Side-chain replacements in a nanobody against 5-hydroxyisourate hydrolase

Our target is 5-hydroxyisourate hydrolase from the Terrabacteria group: MARATLSTHVLDTTNGVPAVGVEVALYSNGTLAAKGTTGTDGRVARLGEDHEPGTYRLVFDVGGYFRSRQLDTFFGSVTLEVRLRDGHQHIPLLVSRYGVVSYLGS

Our starting binder is this nanobody: DVQLVESGGGLVQAGGSLRLSCAASGFTFSKQDMYWGRQAPGKGREWVSGIIVWGGIKAYASSVKGRFTISRDNAKNTLYLQMNNLKPEDTALYYCARDRDSGSGSDYGYYWGQGTQVTVSS

Here is the predicted structure of the unmutated complex.
Amino acid sequence: MARATLSTHVLDTTNGVPAVGVEVALYSNGTLAAKGTTGTDGRVARLGEDHEPGTYRLVFDVGGYFRSRQLDTFFGSVTLEVRLRDGHQHIPLLVSRYGVVSYLGS
Amino acid sequence: DVQLVESGGGLVQAGGSLRLSCAASGFTFSKQDMYWGRQAPGKGREWVSGIIVWGGIKAYASSVKGRFTISRDNAKNTLYLQMNNLKPEDTALYYCARDRDSGSGSDYGYYWGQGTQVTVSS
Repeated sequence: MARATLSTHVLDTTNGVPAVGVEVALYSNGTLAAKGTTGTDGRVARLGEDHEPGTYRLVFDVGGYFRSRQLDTFFGSVTLEVRLRDGHQHIPLLVSRYGVVSYLGS
Repeated sequence: DVQLVESGGGLVQAGGSLRLSCAASGFTFSKQDMYWGRQAPGKGREWVSGIIVWGGIKAYASSVKGRFTISRDNAKNTLYLQMNNLKPEDTALYYCARDRDSGSGSDYGYYWGQGTQVTVSS
């Protein structure tokens, strides 16, 4: 059976630090499949358990992160529609108050 | 085989500087996000700094920001950490690292080197 796993790493490029305490959620067809919070290195090393390959929405509460630090931001949340494949995918997010970059990690 | 070999550690007085190097082999260094971590005696391993391939973005733990600078030389497959204004609390074994991708359902941590000791005397 094909199984997908994922991790993320959130870096706060406004402050030049790992983004600690970012809430991250994974949805399958509108249903919550997994939830996590970034640790002291800005990572969720494993978001949930094994998932069936397919299309998911990965949601980062970037607004909550910056508000907790009393900083203004353009974003409420950042949502990525991703196609998880068999095996592990690492999906980093670089966030600033007014910009975002994501890519598939190696 | 992936290899990460740190060097440049040593004994230094508080306020001093050291430059750590990490020689990398066994993978395409220029395409890999790279990190430094450290482990003080009796404590867990702490993330120190990272350098991201995309845009050359650098990030630092709050405790070292403004004092440490991460850099890389892709032609030499070498990662660096310039450490200035060193403090006794910076005493630790310093490791370079890359992301570890071990396939489906497994370890998502780091691939760590063997480390180089930095000791800062007061």

Residues are numbered sequentially along each chain, without an antibody scheme. The site on the target has a nonpolar patch of Leu11, Leu94 and Val101, with His9 and Tyr103 nearby, and a charged region that includes Asp41, Arg43 and Arg46. The nanobody meets it with its three binding loops, CDR1 to CDR3, and part of its framework. All structures here are computed, so every effect on binding is a prediction rather than a measurement.

Each step alters the best design so far, which we call the parent.

1. We begin with Gly105 to Trp in the binder's CDR3: predicted binding worsens. The glycine only grazes target Arg46, and with tryptophan there the model cannot place the nanobody reliably. We therefore have no new contacts to read, though a large ring may be hard to accommodate in this loop.

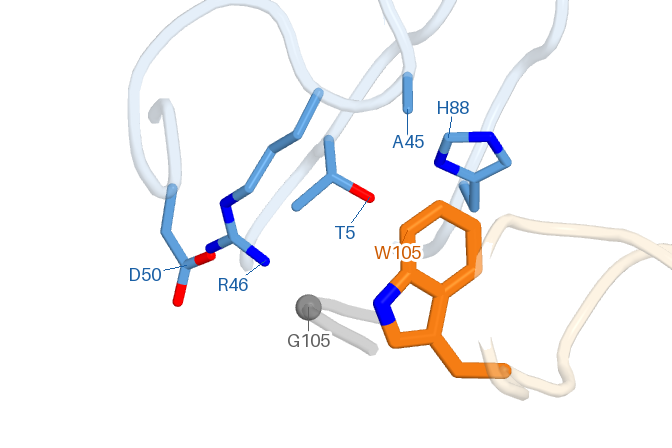
Binder Gly105 to Trp on the parent's pose, with the old residue gray, the new one orange, and target Thr5, Ala45, Arg46, Asp50 and His88 blue. Here and below, any dashes link polar atoms that lie close in one sampled model; the discussion ignores those that don't recur across predictions.

2. Our model estimates that Gly105 to Leu, at the same binder position, diminishes binding. Again a glancing contact with target Arg46 gives way to an uncertain complex. Since both an aromatic and an aliphatic side chain fare worse, the loop may need glycine's small size or backbone freedom.

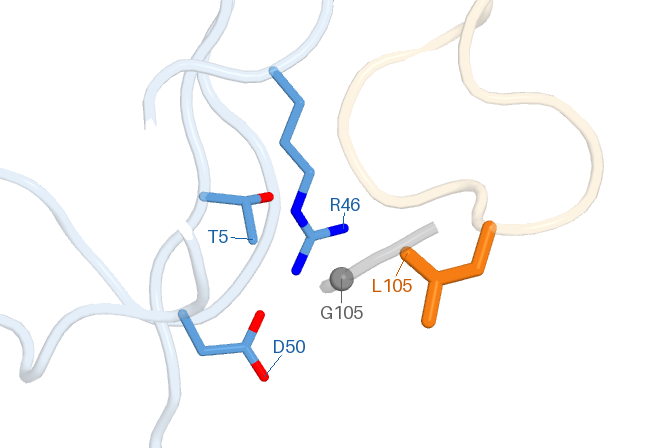
Binder Gly105 to Leu on the parent's pose, near target Thr5, Arg46 and Asp50.

3. The variant with Trp54 to Ile in CDR2 and Asp99 to Tyr in CDR3 loses predicted binding strength against the parent. The tryptophan lies against target Leu94 and Val101, while the aspartate forms a salt bridge with target Arg43. The pair shrinks a nonpolar surface and removes a charge, and no dependable arrangement emerges. Either replacement could be responsible.

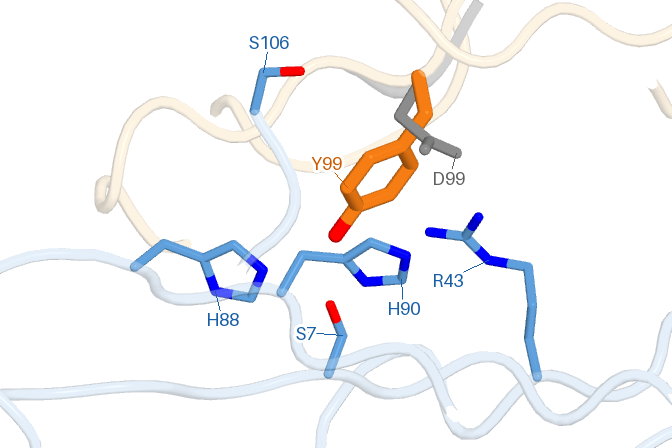
Binder Asp99 to Tyr on the parent's pose, with target Arg43, His88 and His90 among its neighbours.

4. Next comes Asp33 to Arg in CDR1: modelled binding worsens. The aspartate hydrogen-bonds to target Tyr103, whereas the arginine variant has no well-defined placement. A long, positive side chain is probably a poor substitute for a short acceptor facing the tyrosine hydroxyl.

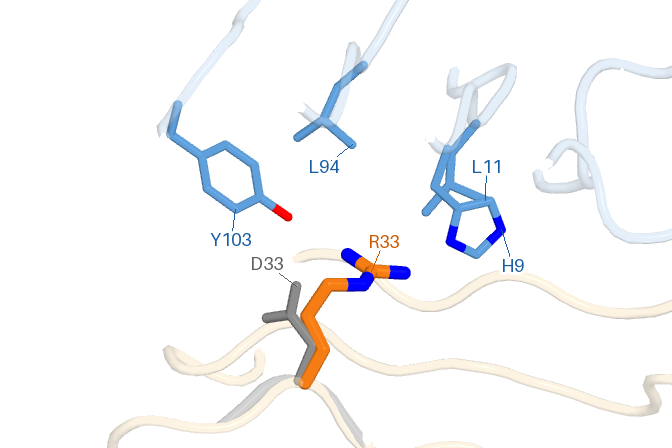
Binder Asp33 to Arg on the parent's pose, beside target His9, Leu11, Leu94 and Tyr103.

5. By our model's estimate, binder Lys58 to Tyr in CDR2 together with Ser106 to Trp in CDR3 weakens binding. In the parent, the lysine just brushes target Gly16 and the serine has no lasting contact. With the two aromatics the docking becomes uncertain, and those sparse contacts do not tell us why.

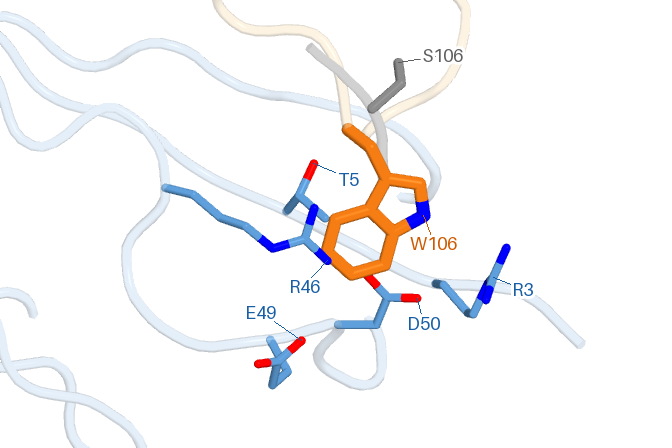
Binder Ser106 to Trp on the parent's pose, near target Arg3, Thr5, Arg46, Glu49 and Asp50.

6. With Asp99 to Asn and Gly109 to Ile, both in CDR3, the computed interaction is weaker than the parent's. Asparagine keeps roughly the shape of aspartate but lacks the charge that pairs with target Arg43. Isoleucine adds bulk where glycine skims that same arginine. The variant yields no trustworthy complex, and we cannot separate the two effects.

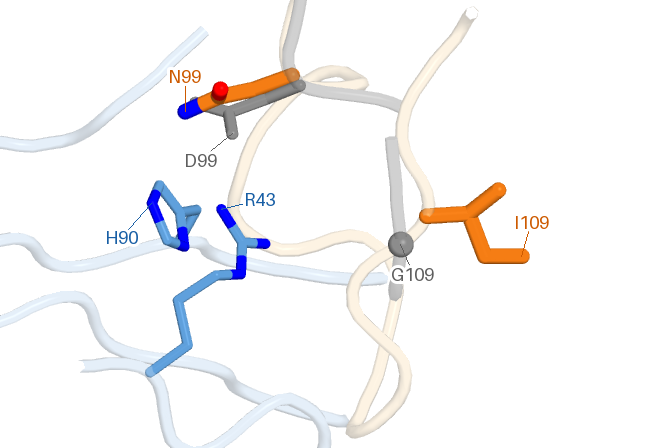
Binder Asp99 to Asn and Gly109 to Ile on the parent's pose, with target Arg43 and His90.

7. Now consider binder Gly103 to Asn with Gly109 to Tyr, again in CDR3: predicted binding worsens. These glycines make only faint contact with target His88 and Arg43, respectively, and the variant's position on the target is unresolved. Losing two glycines may restrict the loop's shape, but neither replacement can be singled out.

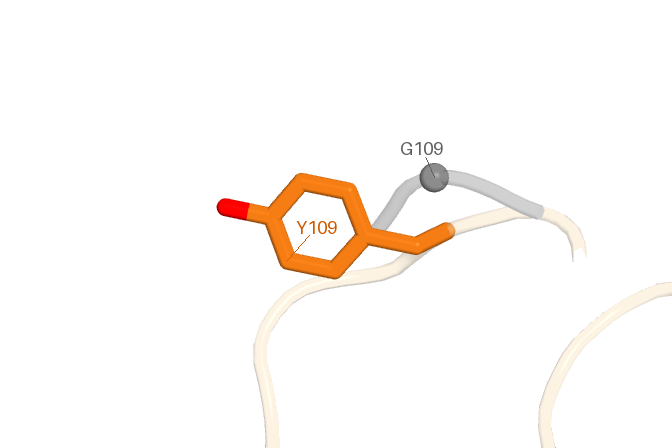
Binder Gly109 to Tyr, with no target residue near enough to be drawn.

8. Our model estimates that binder Gly103 to Tyr, on its own, boosts binding. Where glycine hardly reaches target His88, the tyrosine rests against target Thr5 and Arg46. The gain plausibly comes from covering surface that glycine leaves open. We carry this replacement forward in the new parent.

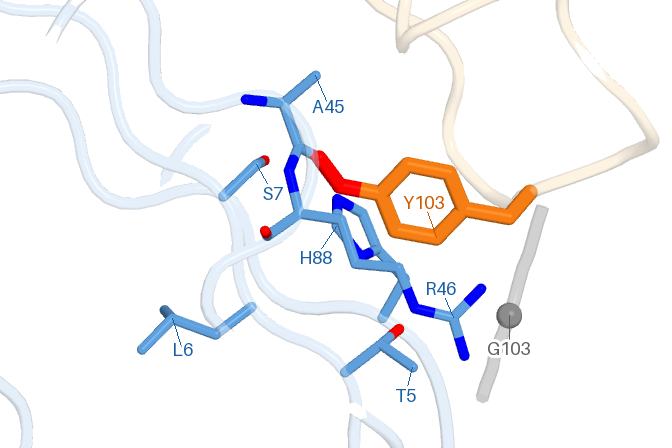
Binder Gly103 to Tyr, with the earlier binder laid onto the variant's pose, near target Thr5, Arg46 and His88.

9. The Asp99 to Ser variant loses a great deal of predicted strength against the parent. Binder Asp99 pairs with target Arg43 and now also leans on target His90; with serine, the model finds no convincing fit. This time position 99 changes alone, which suggests that the charge and reach of its carboxylate matter. That reading also fits the tyrosine and asparagine variants.

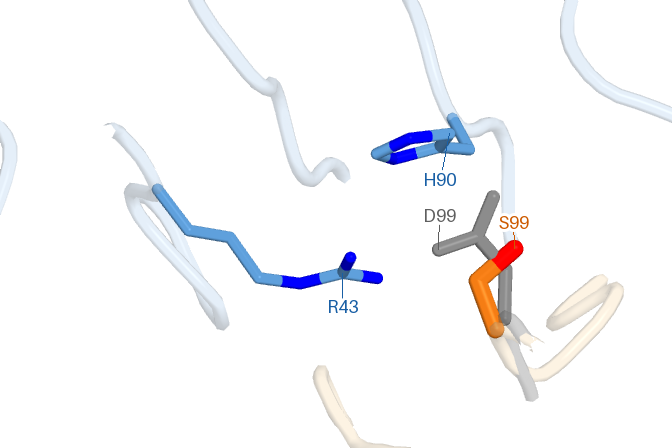
Binder Asp99 to Ser on the parent's pose, beside target Arg43 and His90.

10. We turn to Ile52 to Tyr in CDR2: computed binding improves. Isoleucine touches target Leu11 and Tyr103. Tyrosine sits against target His9, Leu11 and Leu94 and adds a hydrogen bond to His9. A ring tipped with a hydroxyl seems well suited to a spot where leucines adjoin a histidine. Tyr52 joins the parent.

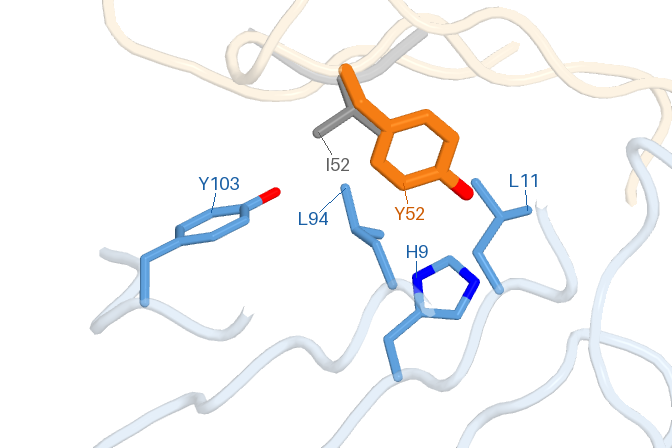
Binder Ile52 to Tyr among target His9, Leu11, Leu94 and Tyr103.

11. The model estimates that binder Tyr103 to Met leaves binding about the same. In the present parent, this CDR3 tyrosine only brushes target Thr5 and His88. Methionine makes fuller contact with both, without a clear benefit, so the tyrosine stays.

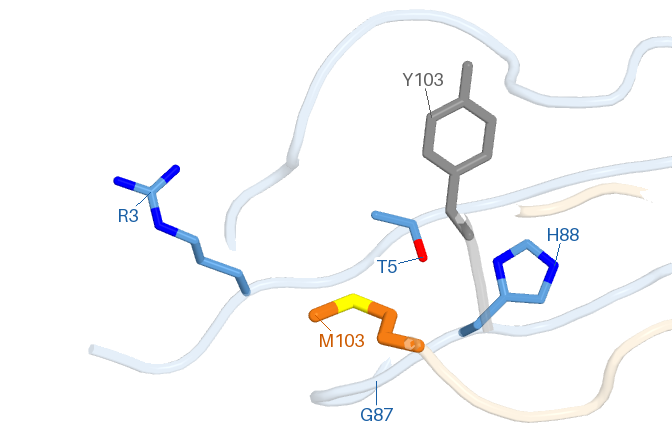
Binder Tyr103 to Met, with the earlier binder laid onto the variant's pose, near target Arg3, Thr5, Gly87 and His88.

12. The binder with Tyr103 to Leu roughly keeps the predicted strength of the parent. Leucine settles against target Thr5, Arg46 and His88, in place of tyrosine's light contacts. Three different side chains fare alike, so this position may simply reward some nonpolar bulk. The parent is unchanged.

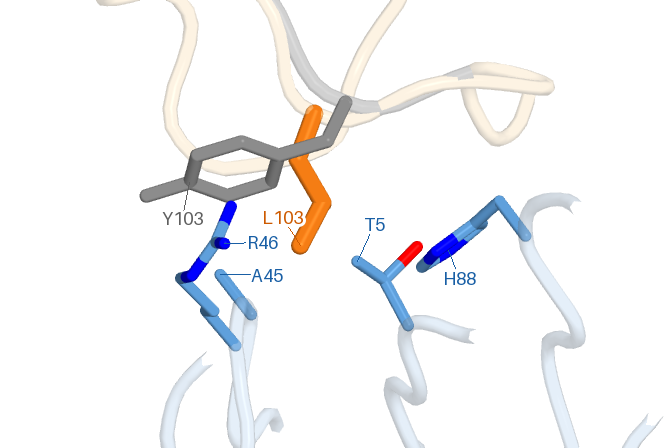
Binder Tyr103 to Leu beside target Thr5, Ala45, Arg46 and His88.

13. Here we take Tyr52 to Ile and Trp54 to Ile together in CDR2: modelled binding worsens. Binder Ile52 contacts target Leu11, Leu94 and Tyr103 but cannot hydrogen-bond to His9. Binder Ile54 meets target Tyr103 instead of Leu94 and Val101. The loss agrees with step 10, although this pair does not reveal each replacement's share.

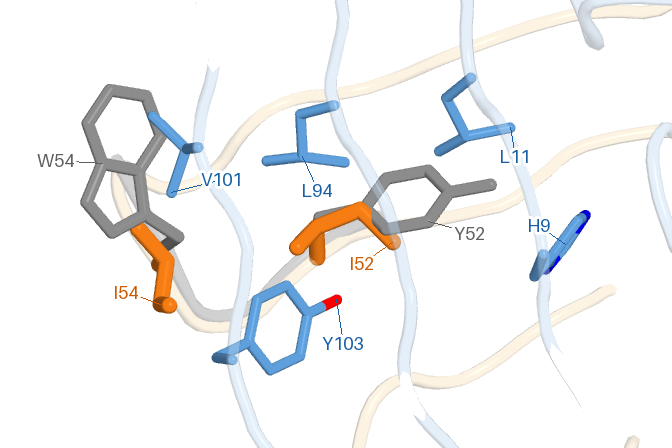
Binder Tyr52 to Ile and Trp54 to Ile, with target His9, Leu11, Leu94, Val101 and Tyr103.

14. Our model estimates that Tyr110 to Trp in CDR3 greatly diminishes binding. The tyrosine hydrogen-bonds to target Asp41 and Arg43 and lies along the arginine. The tryptophan variant cannot be positioned with confidence. Being aromatic is apparently insufficient here: the hydroxyl may be needed, or the larger ring may not fit.

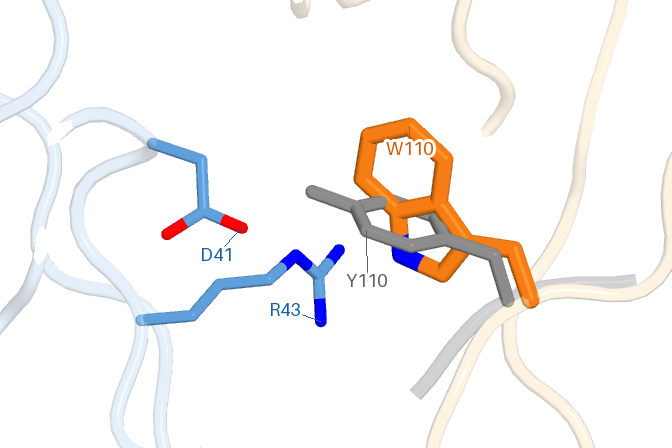
Binder Tyr110 to Trp beside target Asp41 and Arg43.

15. The variant with Trp54 to Val in CDR2 and Tyr108 to Asp in CDR3 gains predicted strength over the parent. Valine keeps the contact with target Val101 and trades target Leu94 for Tyr103. At binder position 108, a tyrosine resting on target Ala45 becomes an aspartate that only grazes Arg43 and Ala45. These contacts do not explain the gain, and this step alone cannot assign the credit. Both replacements go forward.

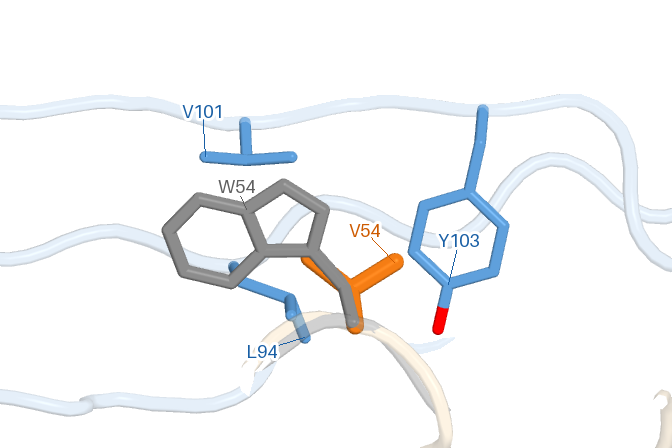
Binder Trp54 to Val near target Leu94, Val101 and Tyr103.

16. In CDR1 we now examine Gln32 to Tyr with Asp33 to Ile: predicted binding worsens sharply. The glutamine hydrogen-bonds to the backbone of target Ser106, and the aspartate both touches and hydrogen-bonds to target Tyr103. Without them, no reliable complex is modelled. Losing either polar contact could account for the result.

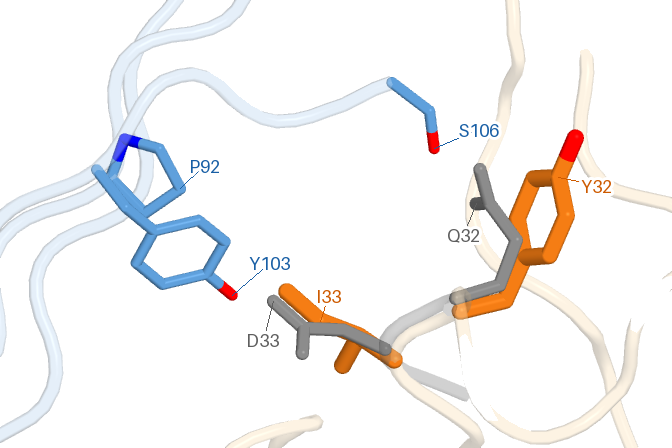
Binder Gln32 to Tyr and Asp33 to Ile, with target Pro92, Tyr103 and Ser106.

17. By the model's estimate, Tyr35 to Lys in CDR1 weakens binding severely. In the parent, the tyrosine rests on target His9 and hydrogen-bonds to both His9 and Arg43. The lysine variant's placement is uncertain, but removing the ring and bringing a positive charge near an arginine are both plausible costs.

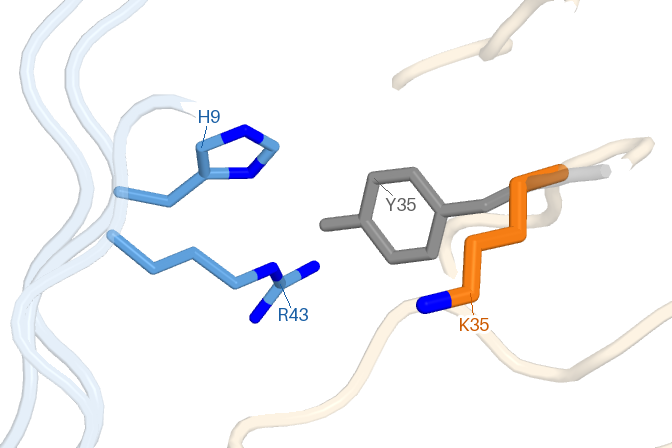
Binder Tyr35 to Lys beside target His9 and Arg43.

18. With Val54 to Trp in CDR2, the computed interaction gains strength over the parent. Tryptophan keeps valine's contacts with target Val101 and Tyr103 and reaches Leu94 again. The broader nonpolar contact seems to outweigh a hydrogen bond lost between binder Tyr35 and target His9, and we keep Trp54. This design differs from the parent entering step 15 only by Asp108, which points to that aspartate as the source of the earlier gain. Its negative charge may suit the region around target Arg43 and Arg46.

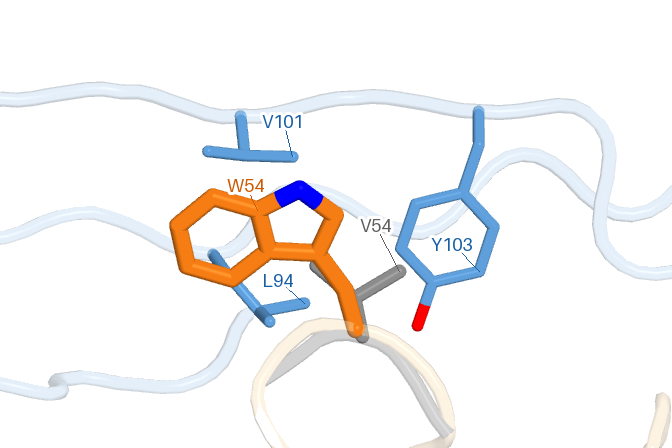
Binder Val54 to Trp near target Leu94, Val101 and Tyr103.

19. The replacement here is Gly109 to Lys in CDR3: predicted binding becomes far worse. The glycine's backbone now hydrogen-bonds to target Arg43, and with lysine the model cannot settle on a bound arrangement. Charge repulsion may contribute. However, the paired replacements with isoleucine or tyrosine here also fare worse, so a need for glycine's compactness or flexibility would fit all three.

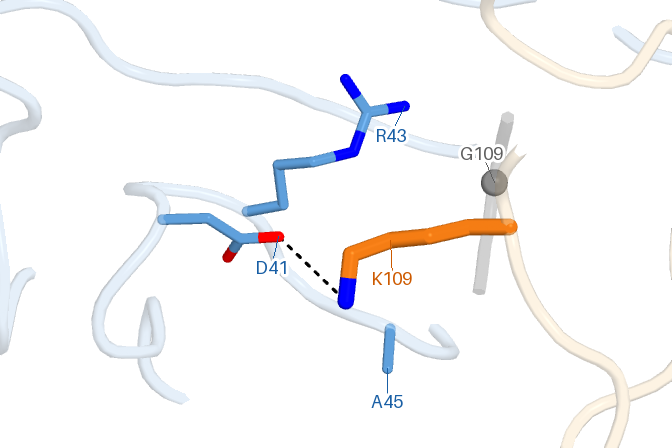
Binder Gly109 to Lys near target Asp41, Arg43 and Ala45.

The best design overall comes from step 18: DVQLVESGGGLVQAGGSLRLSCAASGFTFSKQDMYWGRQAPGKGREWVSGIYVWGGIKAYASSVKGRFTISRDNAKNTLYLQMNNLKPEDTALYYCARDRDSYSGSDDGYYWGQGTQVTVSS

It differs from the start by Ile52 to Tyr, Gly103 to Tyr and Tyr108 to Asp. Its predicted binding is far better, and its interface is modelled with confidence.

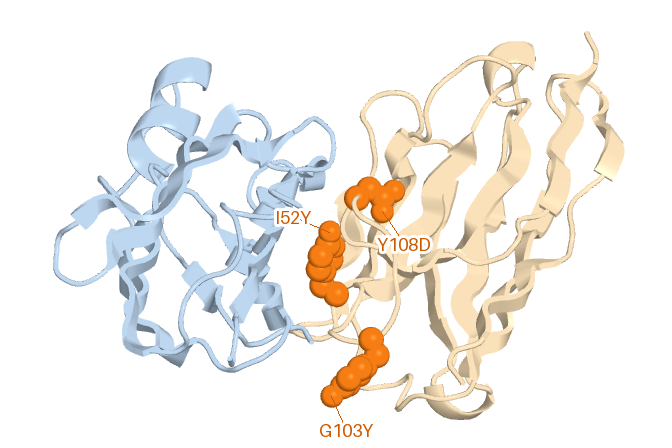
The whole final complex, with the target pale blue, the binder pale orange, and side chains that differ from the start as orange spheres.

So what does this target want from a binder? Over its Leu11, Leu94 and Val101 patch, the predictions favor aromatics in CDR2: Tyr52, which also hydrogen-bonds to target His9, and the broad ring of Trp54. The binder's framework adds contacts that these steps leave untested, with Trp47 against target Pro18 and Asp41, and the backbone of Tyr60 bonded to that of target Gly16.

Around target Arg43, the predictions favor a closely fitted polar network. The binder supplies a negative charge from Asp99, hydrogen-bonding tyrosines at 35 and 110, and the backbone of Gly109, with aspartate preferred over tyrosine at 108. Opposite target Tyr103, they favor keeping the binder's short, acidic Asp33. Binder position 103 is more tolerant, with tyrosine preferred to glycine, and methionine or leucine doing about as well as tyrosine.

The predictions argue against bulk at binder glycines 105 and 109, against positive side chains at 33, 35 and 109, and against giving up the carboxylate at 99 or the tyrosine at 110.